Side-chain choices in a minibinder for a Campylobacter DUF302 protein

The starting design is an 83-residue minibinder that sits against a DUF302 domain-containing protein from Campylobacter. Its first helix makes salt bridges, while its second and third lay mostly nonpolar side chains against a lysine-rich, largely helical surface.

Target: MKKIFILALFTCLAFSSSNLIKLQTNLSVDETTKKALEILKSKELKVFDVIQHSKLAKDVGLDMSDTTVIIFGSPKVGTLLMQCSNEIALELPLKFLIYKNQDKTILAYEDIKQTAKRYNAQDCNIVSKISEVQDKLSHTITK

Starting design: QEEEELSEEEEDRLMKEAMKRIKKIGRKFLKEQFEKNGKVINFSEFFEGGEKAAEENGVPEKDMVFFIVAAPSIYEKFVAEVQ

In silico complex, binder last:
């Protein structure tokens, strides 16, 4: 009585690669964050908050790589999107993630087109316009 | 092939010029609608009509992203002016 052990290696890919758009920059996380804030202000976009996750981790005695989230947007433009779907409000305002990956700084975000797809709002007219803003801002910041 | 990359200083100057032109066009559109209707149109109507006005006034497609970001401030400033 011998059972053949076929070890089916189920690698649980519960975490797939992120759907984030990622851009590299040679600036530090802090320098990239400062540049992003200046650009957002120059385009009259509201900065709702800046969450310095790695600083918060240090404040409680834990270490992590430099990681900052900028929460920004326009209430009026965001309202045009939420008129298409109340539920997409859970994903707003927009965010830029700025983090250190090895020797490089990454600016990352989810394209609003992908966000809207999850909320059945992909046909909302403002979605493509917000996506264009995200693309322009992210490239300007990481130049 | 792709467009030549501009310096950061040149891109900033061109962005500021485009923003100034877009703000002028947007305000003019709001003023014309206000005079026609006796009240300020709502933001959604401004966003659609102002974007079209920018296109008709020769704003290049590559600069239309600047209308998207500036529209709230154009609208808010105009509303404040007529109150």
């Amino acid at each position: 009585m011998k059972k053949i052990f076929i070890l089916a290696l189920f690698t649980c890919l519960a975490f797939s690669s992120s759907n984030l758009i990622k851009l590299q920059t040679n600036l530090s996380v802090d320098e990239t964050t400062k540049k992003a804030l200046e650009i957002l202000k120059s385009k009259e976009l509201k900065v709702f908050d800046v969450i310095q996750h790695s600083k918060l981790a240090k404040d409680v005695g834990l270490d992590m790589s430099d990681t900052t989230v900028i929460i920004f947007g326009s209430p009026k433009v965001g309202t045009l999107l939420m008129q298409c779907s109340n539920e997409i409000a859970l994903e707003l305002p927009l965010k830029f993630l700025i983090y250190k990956n090895q020797d490089k700084t990454i600016l990352a975000y989810e394209d609003i087109k992908q966000t809207a797809k999850r909320y059945n709002a992909q046909d909302c007219n403002i979605v493509s316009k917000i996506s264009e803003v995200q693309d322009k801002l992210s490239h300007t910041i990481t130049k | 092939q792709e467009e030549e990359e501009l310096s950061e200083e040149e891109e900033d100057r061109l962005m500021k010029e485009a923003m100034k032109r877009i703000k002028k066009i947007g305000r003019k559109f709001l003023k014309e609608q206000f005079e026609k209707n006796g009240k300020v149109i709502n933001f959604s109507e401004f966003f659609e009509g102002g974007e079209k006005a920018a296109e008709e006034n020769g704003v290049p497609e590559k600069d239309m992203v600047f209308f998207i970001v500036a529209a709230p401030s154009i609208y808010e400033k105009f509303v404040a002016e007529v109150q």

Every structure and outcome here is a model's prediction, and none is measured. Each variant is compared with the parent sequence, meaning the best design so far, and all mutations are in the binder.

1. Problem: Binder Glu76, in the third helix, rests against target Lys76. What does E76P do? Solution: Predicted binding is greatly reduced, and the model cannot place the binder reliably. Proline lacks a backbone amide hydrogen and probably disrupts the helix.

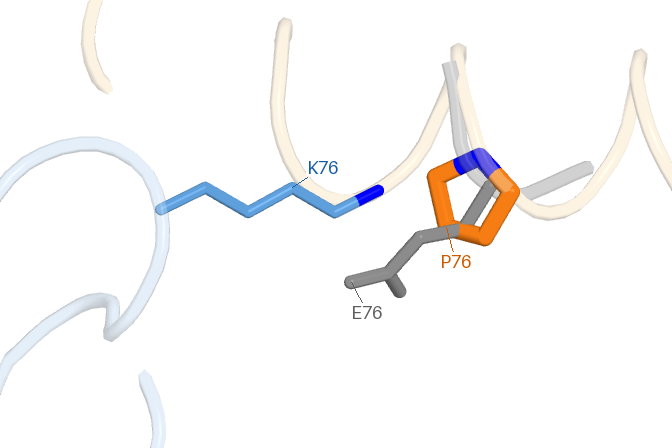
E76P beside target Lys76, with the old side chain gray, the new one orange and target residues blue. These views use one predicted model apiece and draw its polar contacts as dashes; only those that persist from model to model count as bonds in the text.

2. Problem: Binder Tyr75 also lies against target Lys76. How does Y75Q fare? Solution: The variant is less likely to bind, by the model. Its placement is uncertain; glutamine may be a poor geometric match for the lysine.

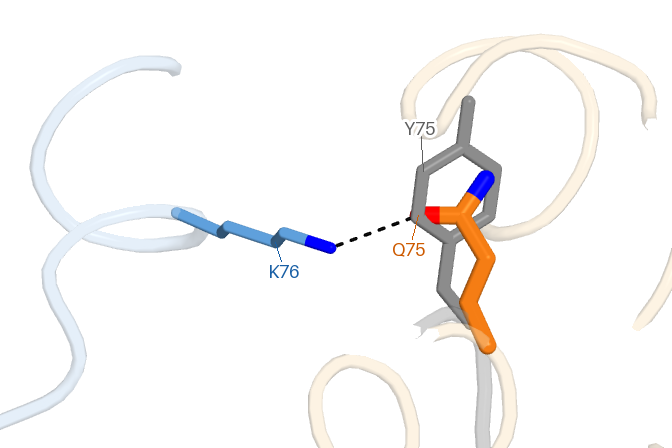
Y75Q beside target Lys76.

3. Problem: Val65, in the binder's third helix, touches target Val133 and Lys136. What follows from V65F? Solution: Predicted binding is essentially unchanged. The ring also reaches target Lys43 and Leu137, but binder Phe66 loses target Lys136, perhaps offsetting the gain.

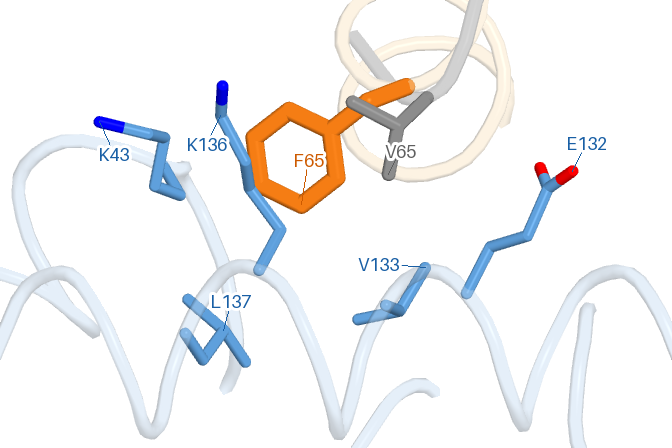
V65F among target Lys43, Glu132, Val133, Lys136 and Leu137.

4. Problem: What if V65L puts leucine in place of that valine, beside target Val133 and Lys136? Solution: The predicted effect is negative, and no dependable complex emerges. Since the larger phenylalanine is tolerated, bulk alone cannot explain this.

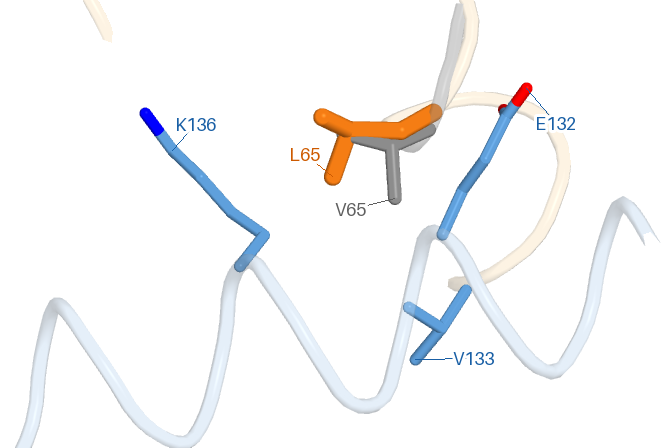
V65L near target Glu132, Val133 and Lys136.

5. Problem: V65D brings a negative charge to the same contact with target Val133 and Lys136. What happens? Solution: Predicted binding is reduced. The binder has no clear placement, and aspartate's low helix propensity may contribute.

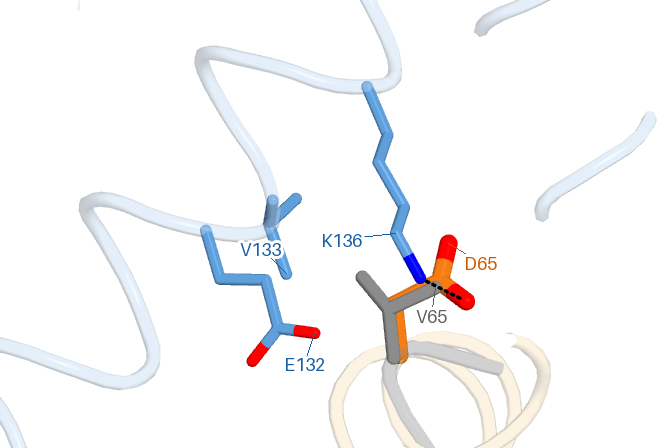
V65D near target Glu132, Val133 and Lys136.

6. Problem: Ser73, in the binder's third helix, touches and hydrogen-bonds to Glu44 in a target loop. Does S73T matter? Solution: The predicted effect is neutral. Threonine keeps these contacts, presumably because it too offers a hydroxyl.

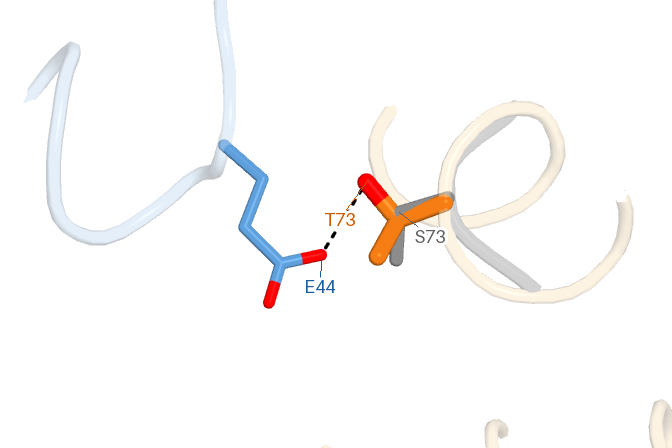
S73T beside target Glu44.

7. Problem: E76D shortens the binder glutamate that rests on target Lys76. What is the effect? Solution: Predicted binding is improved, and E76D joins the parent sequence. Aspartate forms a salt bridge with the lysine, suggesting that the shorter side chain positions its polar end better.

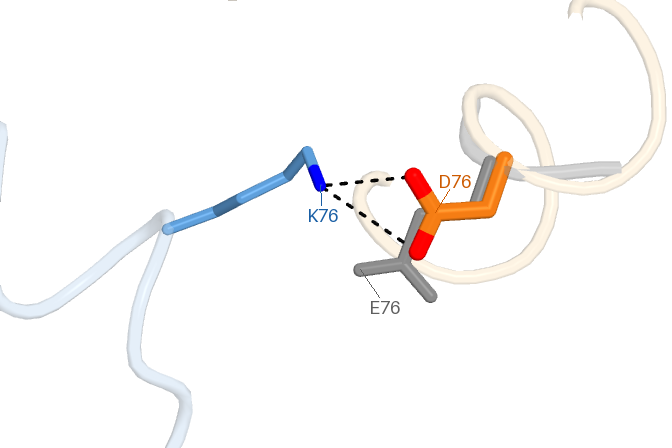
E76D beside target Lys76.

8. Problem: Pro72, in the binder's third helix, contacts target Lys76 and Val77. How does P72E compare? Solution: The predicted effect is strongly positive, and the mutation is kept. Glutamate hydrogen-bonds to target Ser74 and the Lys76 backbone while lying against Pro75 and Lys76. Binder Glu11, Met15 and Met19 also gain packing against target Lys143, Thr140 and Lys43, respectively. The carboxylate probably satisfies donors at the start of a target helix, which proline's ring cannot do.

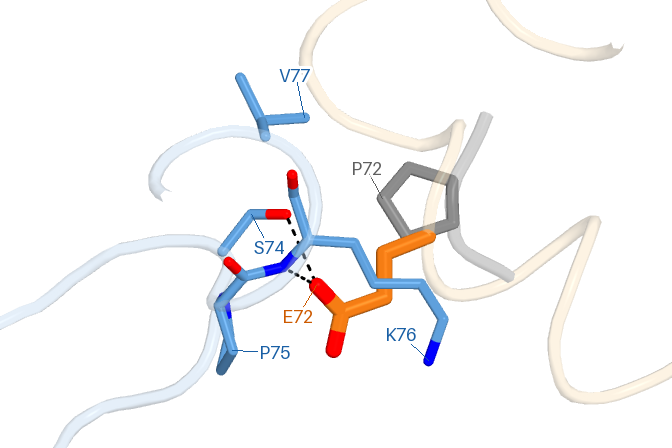
P72E with target Ser74, Pro75, Lys76 and Val77.

9. Problem: Ser44, in the binder's second helix, only grazes target Leu80 and Gln83. What does S44Q do? Solution: Predicted binding stays about level. Glutamine settles against Leu80, but binder Glu11, Met15 and Phe66 lose packing contacts, possibly cancelling any benefit.

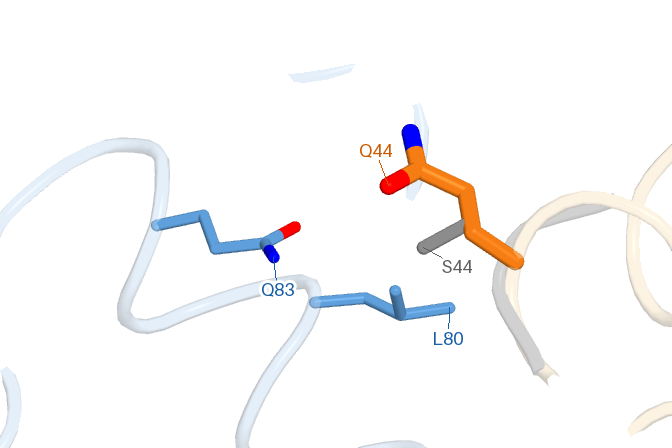
S44Q near target Leu80 and Gln83.

10. Problem: Binder Val65 now touches target Glu132, Val133 and Lys136. How does V65E fare? Solution: The variant is about as likely to bind, by the model. Glutamate keeps Lys136 and forms a salt bridge with target Lys43, and binder Glu72 gains one with target Lys46. Packing lost here and at binder Glu11, Met15 and Phe66 may balance these gains.

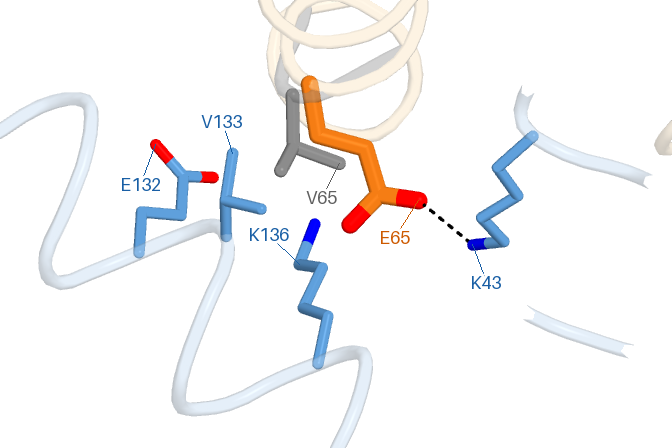
V65E among target Lys43, Glu132, Val133 and Lys136.

11. Problem: Glu8, in the binder's first helix, forms a salt bridge with target Lys35. What follows from E8Q? Solution: Predicted binding is effectively unchanged. The bridge disappears and glutamine merely brushes target Lys143, so this charge pair seems dispensable.

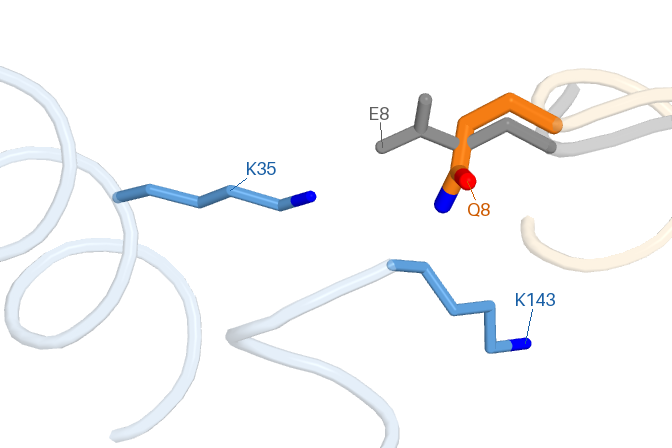
E8Q with target Lys35 and Lys143.

12. Problem: Phe43, in the binder's second helix, sits against target Lys76, Val77 and Leu80. What does F43H do? Solution: Predicted binding is sharply reduced, with no trustworthy arrangement of the complex. Histidine's smaller, more polar ring probably suits this nonpolar patch poorly.

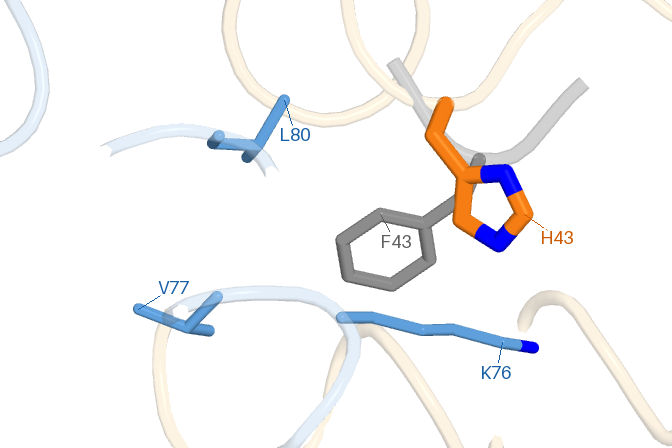
F43H with target Lys76, Val77 and Leu80.

13. Problem: Ile68, in the binder's third helix, contacts target Lys129 and Val133. How does I68L, a swap to its isomer, compare? Solution: The predicted effect is strongly negative. Leucine keeps those neighbors and adds target Val77, Ile126 and Ile130, yet binder Phe47 loses target Lys129, and binder Glu11 and Met15 lose packing. The different branching may shift how the binder sits.

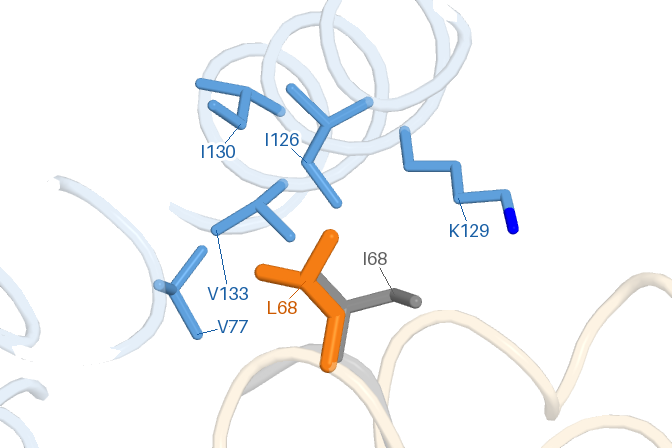
I68L among target Val77, Ile126, Lys129, Ile130 and Val133.

14. Problem: Binder Glu72 hydrogen-bonds to target Ser74 and the Lys76 backbone. What happens with E72Y? Solution: By the model, the variant is far less likely to bind, and its position is unresolved. A bulky phenol probably cannot reproduce the carboxylate's hydrogen bonds.

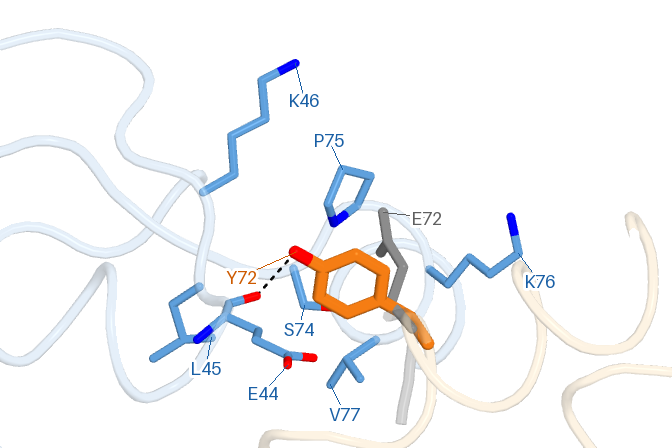
E72Y with target Glu44, Lys46, Ser74, Lys76 and their neighbors.

15. Problem: Binder Tyr75 still lies against target Lys76. What is the effect of Y75N? Solution: Predicted binding is about the same. Asparagine hydrogen-bonds to the lysine, which may compensate for the ring. Glutamine's poorer showing could reflect its length or the earlier parent sequence.

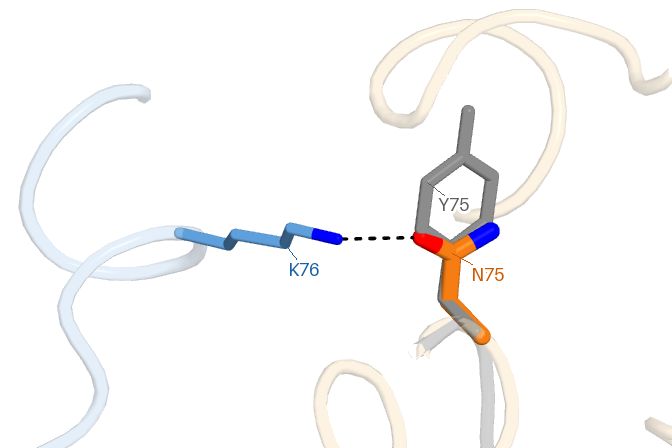
Y75N beside target Lys76.

16. Problem: F43G removes the binder side chain that meets target Lys76, Val77 and Leu80. How does it fare? Solution: Predicted binding is greatly reduced, and the model finds no convincing fit. Glycine likely leaves the patch uncovered and may loosen the helix. Together with histidine, it points to a need for a large hydrophobic group.

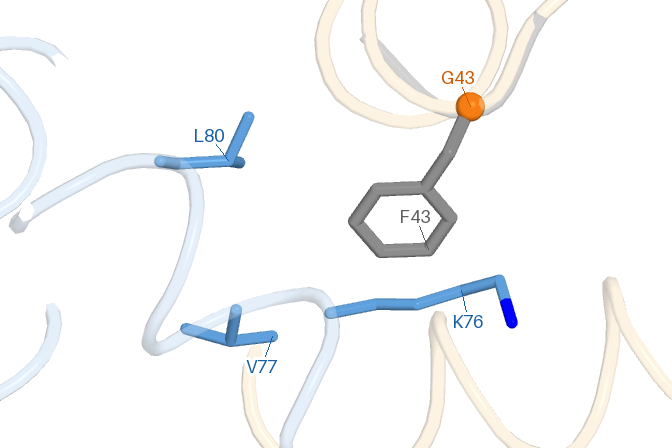
F43G laid onto the parent sequence's pose, with target Lys76, Val77 and Leu80.

17. Problem: Binder Asp76 forms a salt bridge with target Lys76. Does D76N change the prediction? Solution: The predicted effect is neutral. Asparagine hydrogen-bonds to the lysine instead, although the binder's first helix loses some packing. A short polar side chain seems to matter more here than charge.

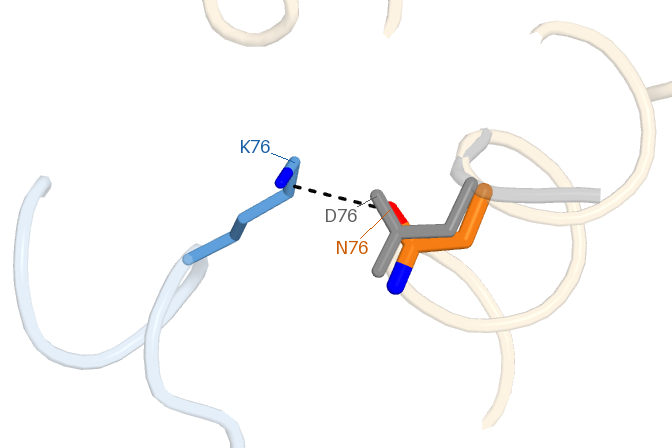
D76N beside target Lys76.

18. Problem: Val69, in the binder's third helix, touches target Lys43, Leu45 and Val133. What does V69M do? Solution: Predicted binding is greatly improved, and the mutation is kept. Methionine gives up Leu45 but extends to target Lys136 and Leu137. Binder Lys23 and Ala70 gain packing against target Glu44, and binder Glu72 forms a salt bridge with target Lys46. The longer, flexible side chain probably fills the space between the target's helices better.

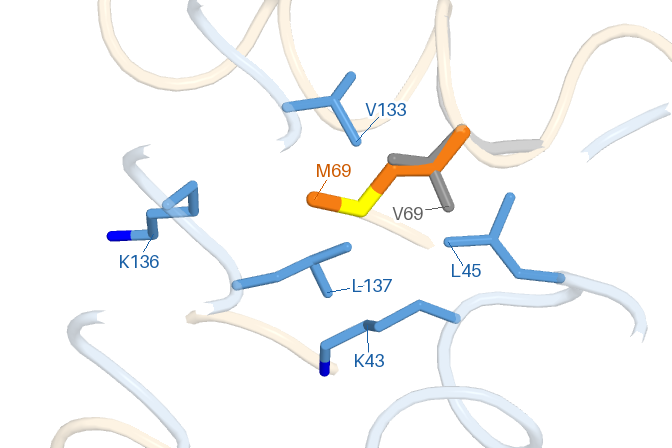
V69M among target Lys43, Leu45, Val133, Lys136 and Leu137.

The best design overall carries E76D, P72E and V69M, and its predicted binding is greatly improved over the start.

Final design: QEEEELSEEEEDRLMKEAMKRIKKIGRKFLKEQFEKNGKVINFSEFFEGGEKAAEENGVPEKDMVFFIMAAESIYDKFVAEVQ

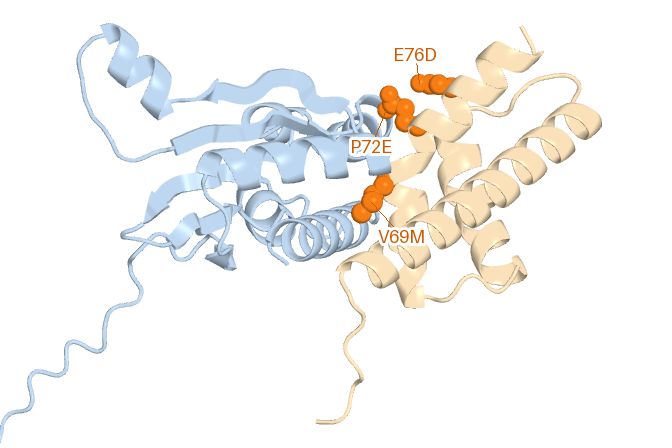
The final complex, with the target pale blue, the binder pale orange and the side chains that differ from the start as orange spheres.

Against this target, the predictions favor a closely fitted hydrophobic center: binder Phe43 on target Val77 and Leu80, binder Ile68 on target Lys129 and Val133, and binder Met69 reaching target Leu137. Beside it, they favor glutamate at binder position 72, hydrogen-bonding to target Ser74 and the Lys76 backbone, and a short aspartate or asparagine at position 76 to meet that lysine.

Binder positions 8, 44 and 73 accept the polar replacements tried. Positions 65 and 75 are more selective: 65 takes valine, phenylalanine or glutamate, and 75 takes tyrosine or asparagine. The predictions argue against proline at 72 or 76, tyrosine at 72, histidine or glycine at 43 and leucine at 68, and less strongly against leucine or aspartate at 65 and glutamine at 75. Added contacts appear to help most when the rest of the interface keeps its own.